# Changing a nanobody's interface with a SmpA/OmlA lipoprotein

The target is a lipoprotein SmpA/OmlA domain-containing protein from Desulfobulbaceae.

Target sequence: MRLQYPLRRRLLPLLCGLMLAGCVSAGKDFNVHMVPHIKLHQTTRAQIEQMFGPPWRTGVEDGRQTWSYGTYKYGVSDTLSRDLVVRFDADGTVASYTFNSNYPEDKQL

Starting nanobody, numbered sequentially along the chain: QLQLVESGGGLVQAGGSMRLSCAASRNIDRYIMGWHRQAPGKQRELVAKILFDLPLYADSVKGRFTISRDNTKNTVYLQMNSLKVEDTAVYYCAAKFASSDDYYWGQGTQVTVSS

This is the structural model for those sequences.
């Protein structure tokens, strides 16, 4: 903690701060390339965990269990984000999902 | 269509405090919520914004203003302390989804700080 700048192995926060003045990061990286492989009413909760890892957040939406994955980098002027919300049926399969991203490389997903 | 309604503005003496509220017409949990202001003859500028529990502030208000949210009430607050004449502006509540460039705006509430 005594270090004024990034002498510790937490250089990522420094890079984020230098690139975007006042940048804040939230969430956790996840494998966005697997999003098109989600099959409604077929892909199970266990398969979602295998694809994306444990969820960053869990919740309930309209009575359905939700698992959320997200990466957020935002500053005073810019926001860069991608997130995935997966909603499960009572039988443990995916009822629906929502994926949103403004990463340029995600436009083809 | 997210609708935003600000309240709490008015006249206050320099050094005083004021709390603004912004009521949203639906759930705001996944939105970046914020406050912007526009003084006469100036462009609208960010005052504060919040994503989840992570606030960000413009340098001019750090340490004096606090943004907070109550997702159970779909409401965002701006607590303004140690107010200065230069804080006089119309204050707008704003919302956007993190990956979107499109903002939803309230109608604004006037804050006037007198010396």
């Amino acid at each position: 903690m005594r270090l004024q700048y990034p002498l510790r192995r937490r250089l990522l926060p420094l890079l984020c701060g230098l690139m975007l003045a006042g940048c804040v990061s939230a969430g956790k990286d996840f494998n966005v390339h697997m999003v098109p492989h989600i099959k409604l009413h077929q892909t199970t909760r266990a398969q979602i965990e295998q694809m994306f890892g444990p969820p960053w957040r869990t919740g309930v939406e309209d009575g359905r269990q939700t698992w959320s994955y997200g990466t957020y980098k935002y500053g005073v002027s810019d926001t860069l984000s991608r997130d995935l919300v997966v909603r499960f049926d009572a039988d443990g399969t995916v009822a629906s999902y929502t994926f949103n991203s403004n990463y340029p490389e995600d436009k083809q997903l | 269509q997210l609708q935003l309604v600000e309240s709490g503005g008015g006249l206050v003496q320099a050094g005083g405090s004021m709390r603004l509220s912004c009521a949203a017409s639906r759930n705001i949990d996944r939105y970046i919520m914020g406050w912007h202001r526009q003084a006469p003859g100036k462009q609208r500028e960010l005052v504060a914004k919040i994503l989840f529990d992570l606030p960000l502030y413009a340098d001019s208000v750090k340490g004096r203003f606090t943004i907070s949210r109550d997702n159970t009430k779909n409401t965002v607050y701006l607590q303004m302390n140690s107010l200065k004449v230069e804080d006089t502006a119309v204050y707008y509540c704003a919302a956007k989804f993190a990956s979107s460039d499109d903002y939803y705006w309230g109608q604004g509430t006037q804050v006037t700080v007198s010396s």

All structures and effects on binding here are computed predictions, not measurements.

## Design 1: A98→P

Binder A98, in CDR3, rests against target Y72 and forms a backbone hydrogen bond to S81. In the A98→P mutant, predicted binding is enhanced, making it the running best. Proline keeps the Y72 contact but lacks the hydrogen bond in this model, so it may help by stiffening the loop.

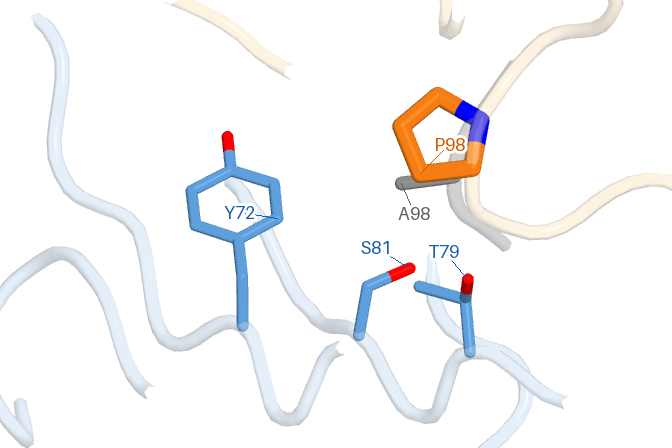
A98→P beside target Y72, T79 and S81, with the old side chain gray, the new one orange and target residues blue. These views use one predicted model apiece and draw its polar contacts as dashes; some don't hold up in repeat predictions, and the text doesn't count them.

## Design 2: L54→N

Binder L54, in CDR2, touches target V24, A26 and Y74. The computed verdict on L54→N is beneficial, and the change is kept. N54 makes a backbone hydrogen bond to target Y74, and binder P98 regains the bond to S81. Leucine makes the same Y74 bond in the starting design, so the advantage may lie in a compact, polar side chain.

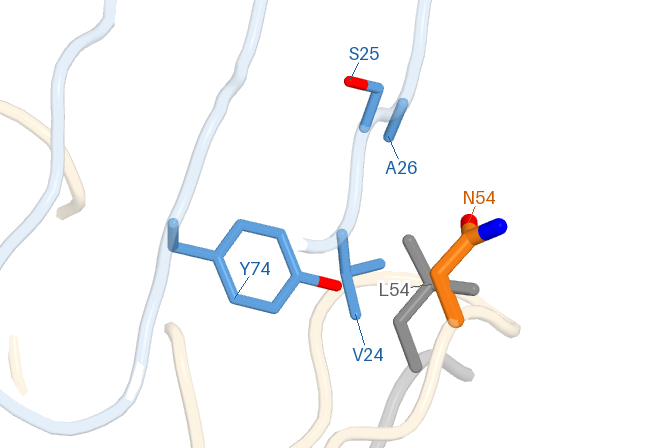
L54→N beside target V24, S25, A26 and Y74.

## Design 3: D29→E/P55→M

Binder D29, in CDR1, forms a salt bridge with target R57, while P55, in CDR2, grazes target V24. The pair leaves the nanobody a much weaker predicted binder and is dropped. The bridge survives and M55 brushes target V24 and Y74, so the contacts offer little explanation. Losing proline's rigidity may matter, but neither change is tested alone.

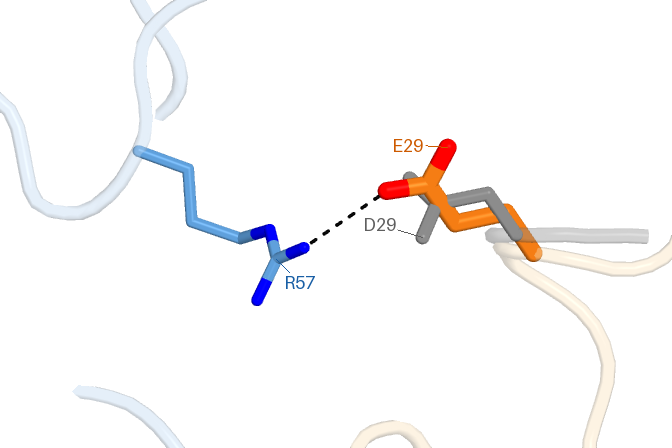
D29→E beside target R57.

## Design 4: L51→I

Binder L51, in CDR2, lies against target Y72 and Y74. In a word, the prediction for L51→I is worse, and by a wide margin, so leucine stays. Isoleucine touches both tyrosines and makes a backbone hydrogen bond to Y74. The contacts do not explain the loss, though branching nearer the backbone may fit poorly.

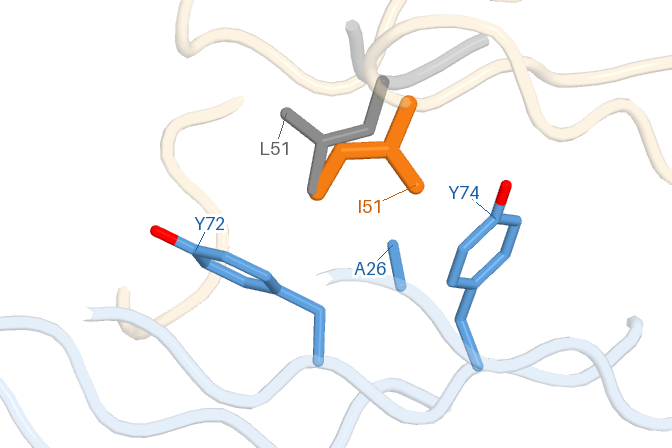
L51→I beside target A26, Y72 and Y74.

## Design 5: K96→H/F97→Y

In the binder's CDR3, K96 skims target T79 and F97 leans on target N100. Predicted binding is enhanced in this mutant, and both changes join P98 and N54 in the running best.

H96 remains peripheral, while Y97 keeps the N100 contact, meets target D83 and hydrogen-bonds to it. Elsewhere, binder R30 gains a salt bridge with target E61, and binder I32 leaves target T79. The tyrosine hydroxyl plausibly helps by pairing with a carboxylate, but neither change can be credited alone.

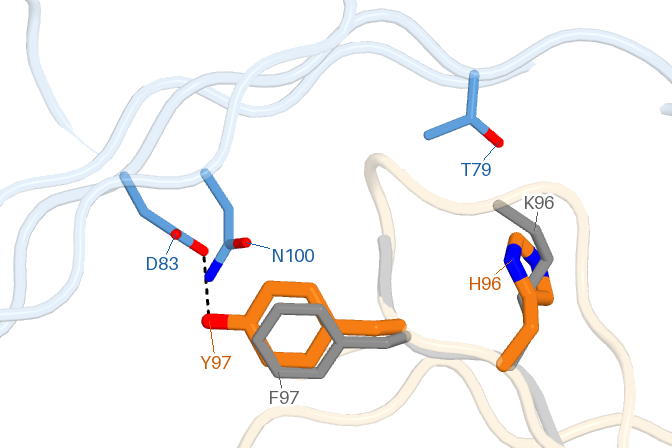
K96→H/F97→Y beside target T79, D83 and N100.

## Design 6: I50→L/S99→G

Binder I50, in CDR2, hardly reaches target Y74. S99, in CDR3, lies along target N100, S101 and N102 and makes a backbone hydrogen bond to S81. The computed verdict is detrimental, and neither change is kept.

L50 stays marginal, while G99 loses the bond and only brushes those residues. Binder K49 also lets go of target V76. Glycine may loosen CDR3, although the leucine could share the blame.

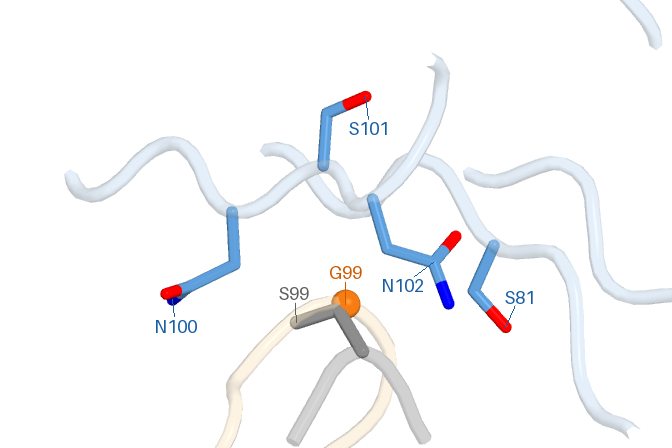
S99→G beside target S81, N100, S101 and N102.

## Design 7: R30→W

Binder R30, in CDR1, forms a salt bridge with target E61, hydrogen-bonds to S68 and touches V85. R30→W leaves a weaker predicted binder, so arginine stays. Tryptophan settles against target W56, R57 and S68, but that packing apparently cannot replace the charge pairing and hydrogen bond.

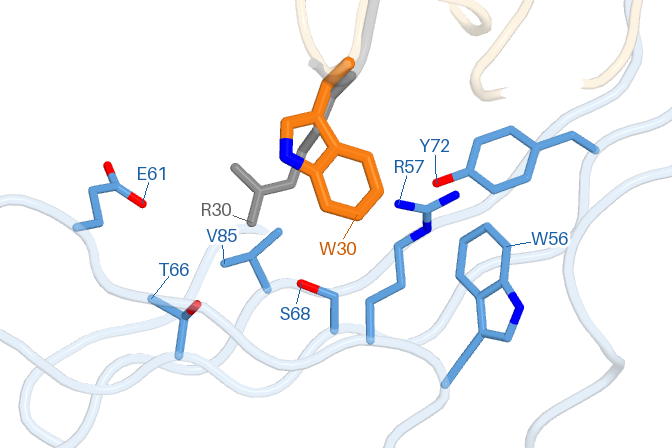
R30→W beside target W56, R57, E61, S68 and V85.

## Design 8: N54→L/S99→K

Binder N54 now touches target V24 as well as bonding to Y74, and binder S99 holds target S81 and N100 through N102. Summed up briefly, the prediction is far worse, and the pair is discarded. The variant cannot be placed reliably on the target, so there are no new contacts to interpret. Leucine reverses an earlier gain, but its effect cannot be separated from lysine's.

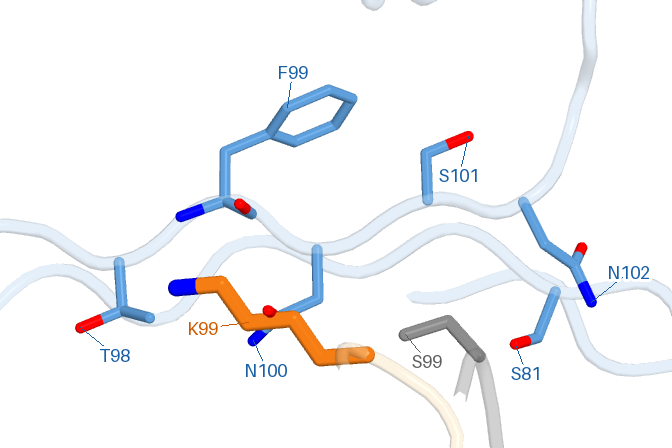
S99→K, laid onto the earlier design's pose, beside target S81, N100, S101 and N102.

## Design 9: N54→W

Here binder N54, with its contacts to target V24 and Y74, changes alone. Predicted binding of the N54→W mutant is greatly diminished, and asparagine remains. Tryptophan keeps the backbone bond and spreads over target A26, W56 and Y74. Since leucine also trails asparagine, this site seems to disfavor larger hydrophobic side chains despite their wider contact.

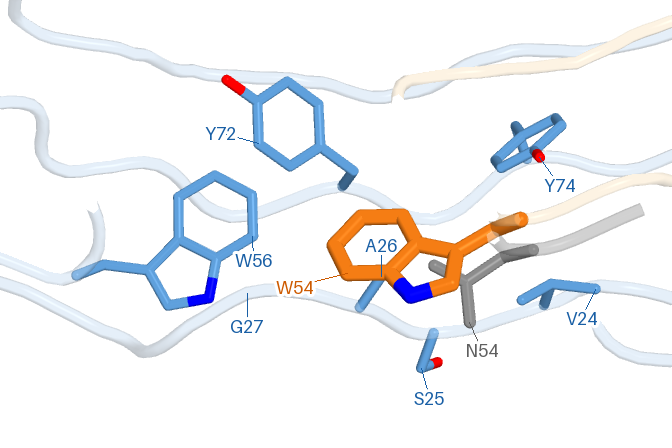
N54→W beside target V24, A26, W56 and Y74.

## Design 10: F52→E

Binder F52, in CDR2, nestles among target W56, R57 and Y72. The computed verdict on F52→E is strongly detrimental, so it is dropped. Glutamate still touches W56 and forms a salt bridge with R57, but loses Y72, and binder R30 loses its bond to target S68. A charge pair is probably poor compensation for a ring between aromatic neighbors.

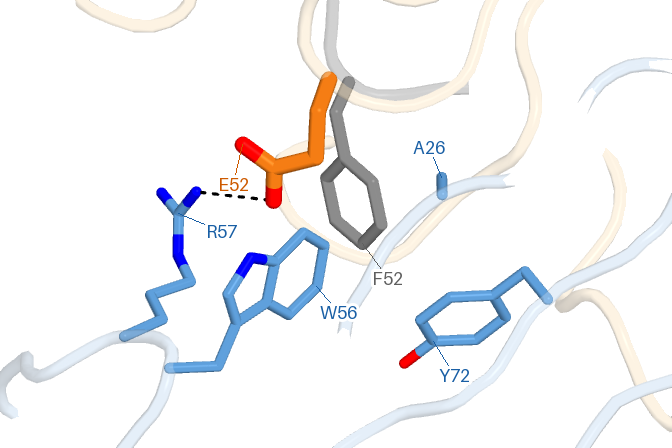
F52→E beside target W56, R57 and Y72.

## Design 11: K49→S

Binder K49, in CDR2, runs along target Y74 and V76 and hydrogen-bonds to the backbone of G75 and V76. K49→S leaves a far weaker predicted binder and is not kept. Serine only grazes Y74, and is presumably too short to reach the loop that lysine holds.

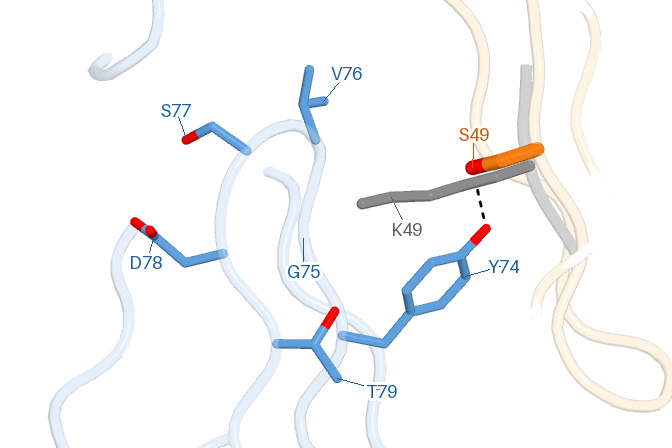
K49→S beside target Y74, G75 and V76.

## Design 12: S99→W

Binder S99 bonds through its backbone to target S81 and contacts N100 through N102. In a word, the prediction for S99→W is neutral, and the running best stands. Tryptophan keeps the bond and trades target N102 for D83, while binder R30 switches its salt bridge from target E61 to D83. The backbone bond may matter more here than side-chain size.

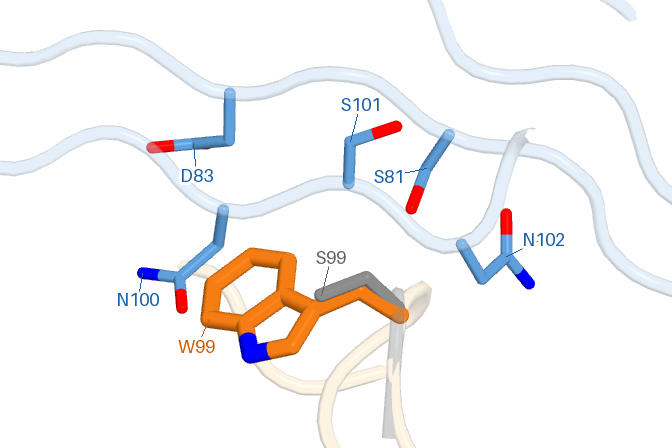
S99→W beside target S81, D83, N100, S101 and N102.

## Design 13: L56→T

Binder L56, in CDR2, covers target V24, Y74, G75 and V76. The L56→T mutant shows sharply diminished predicted binding, so leucine stays. Threonine retains only a faint touch on Y74, and binder K49 loses its bond to target V76. A shorter, more polar side chain likely leaves this hydrophobic patch underfilled.

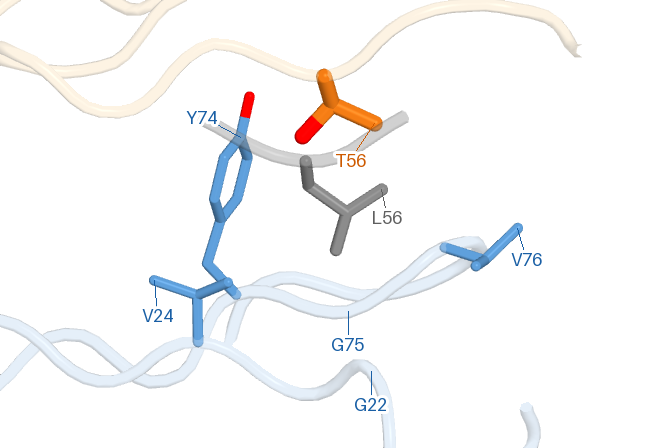
L56→T beside target V24, Y74, G75 and V76.

## Design 14: K49→V

Binder K49 grips target Y74 through V76 by packing and hydrogen bonds. The computed verdict on K49→V is strongly detrimental, and lysine is retained. Valine contacts only Y74 and the nanobody shifts, costing binder N54 its backbone bond and binder L56 its contacts with target G75 and V76. As with serine, lysine's reach and amino group appear to be missed.

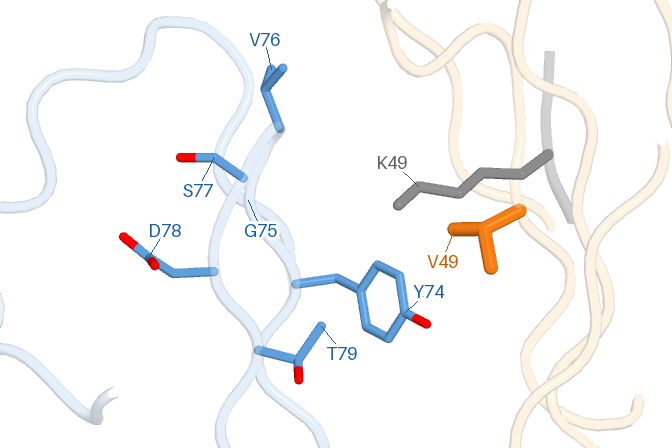
K49→V beside target Y74, G75 and V76.

## Design 15: R30→F

Binder R30 engages target E61, S68 and V85. R30→F leaves a weaker predicted binder and is set aside. Phenylalanine rests on target R57 and S68 without the salt bridge or hydrogen bond. This echoes tryptophan and suggests that the site rewards arginine's polar interactions.

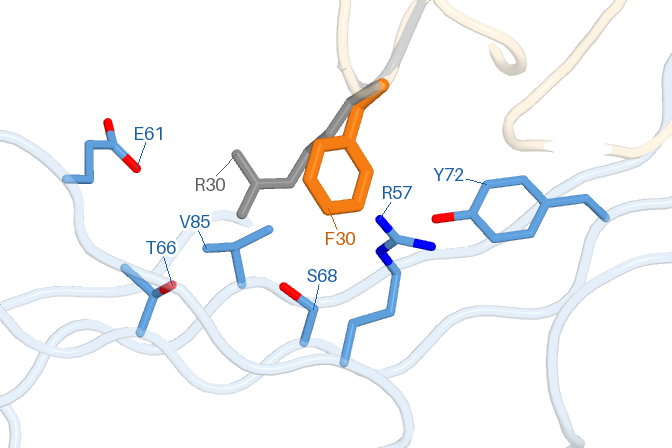
R30→F beside target R57, E61, S68 and V85.

## Design 16: L56→Y

Binder L56 sits against target V24 and Y74 through V76. The one-word prediction for L56→Y is worse, so leucine remains. Tyrosine keeps V24, G75 and V76 but loses Y74, and binder K49 no longer packs against target Y74 or V76. The larger ring may disturb the neighboring lysine.

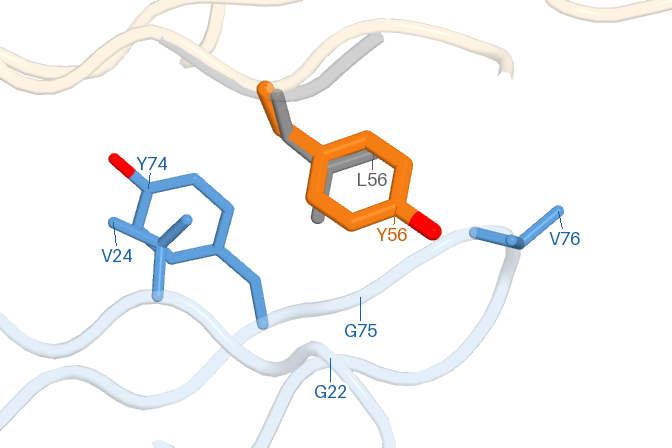
L56→Y beside target V24, Y74, G75 and V76.

## The resulting nanobody

The overall best is design 5, carrying L54→N/K96→H/F97→Y/A98→P. It is predicted to bind far better than the starting nanobody, and its interface is modelled with confidence.

Final sequence: QLQLVESGGGLVQAGGSMRLSCAASRNIDRYIMGWHRQAPGKQRELVAKILFDNPLYADSVKGRFTISRDNTKNTVYLQMNSLKVEDTAVYYCAAHYPSSDDYYWGQGTQVTVSS

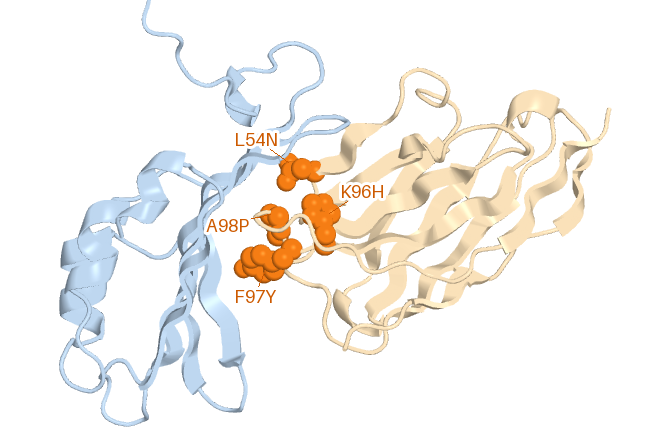
The final complex, with the target pale blue, the binder pale orange and side chains that differ from the start as orange spheres.

## What this target wants from a binder

The predictions favor a CDR2 closely fitted to target Y72 through V76. That means a long hydrogen-bond donor at binder K49, leucine at 51 and 56, an aromatic ring at F52 reaching target W56 and R57, and a compact polar residue at N54. In CDR1, they favor arginine at 30, facing target E61 and S68.

In the binder's CDR3, they favor proline at 98 and the H96/Y97 pair, whose tyrosine bonds to target D83. Position 99 accepts serine or tryptophan, both of which keep the backbone bond to target S81.

The predictions argue against short side chains at binder position 49, isoleucine at 51, glutamate at 52, hydrophobic bulk at 54, threonine or tyrosine at 56, and aromatics at 30. Added packing or a new salt bridge is no guarantee of better predicted binding when it displaces a well-matched residue.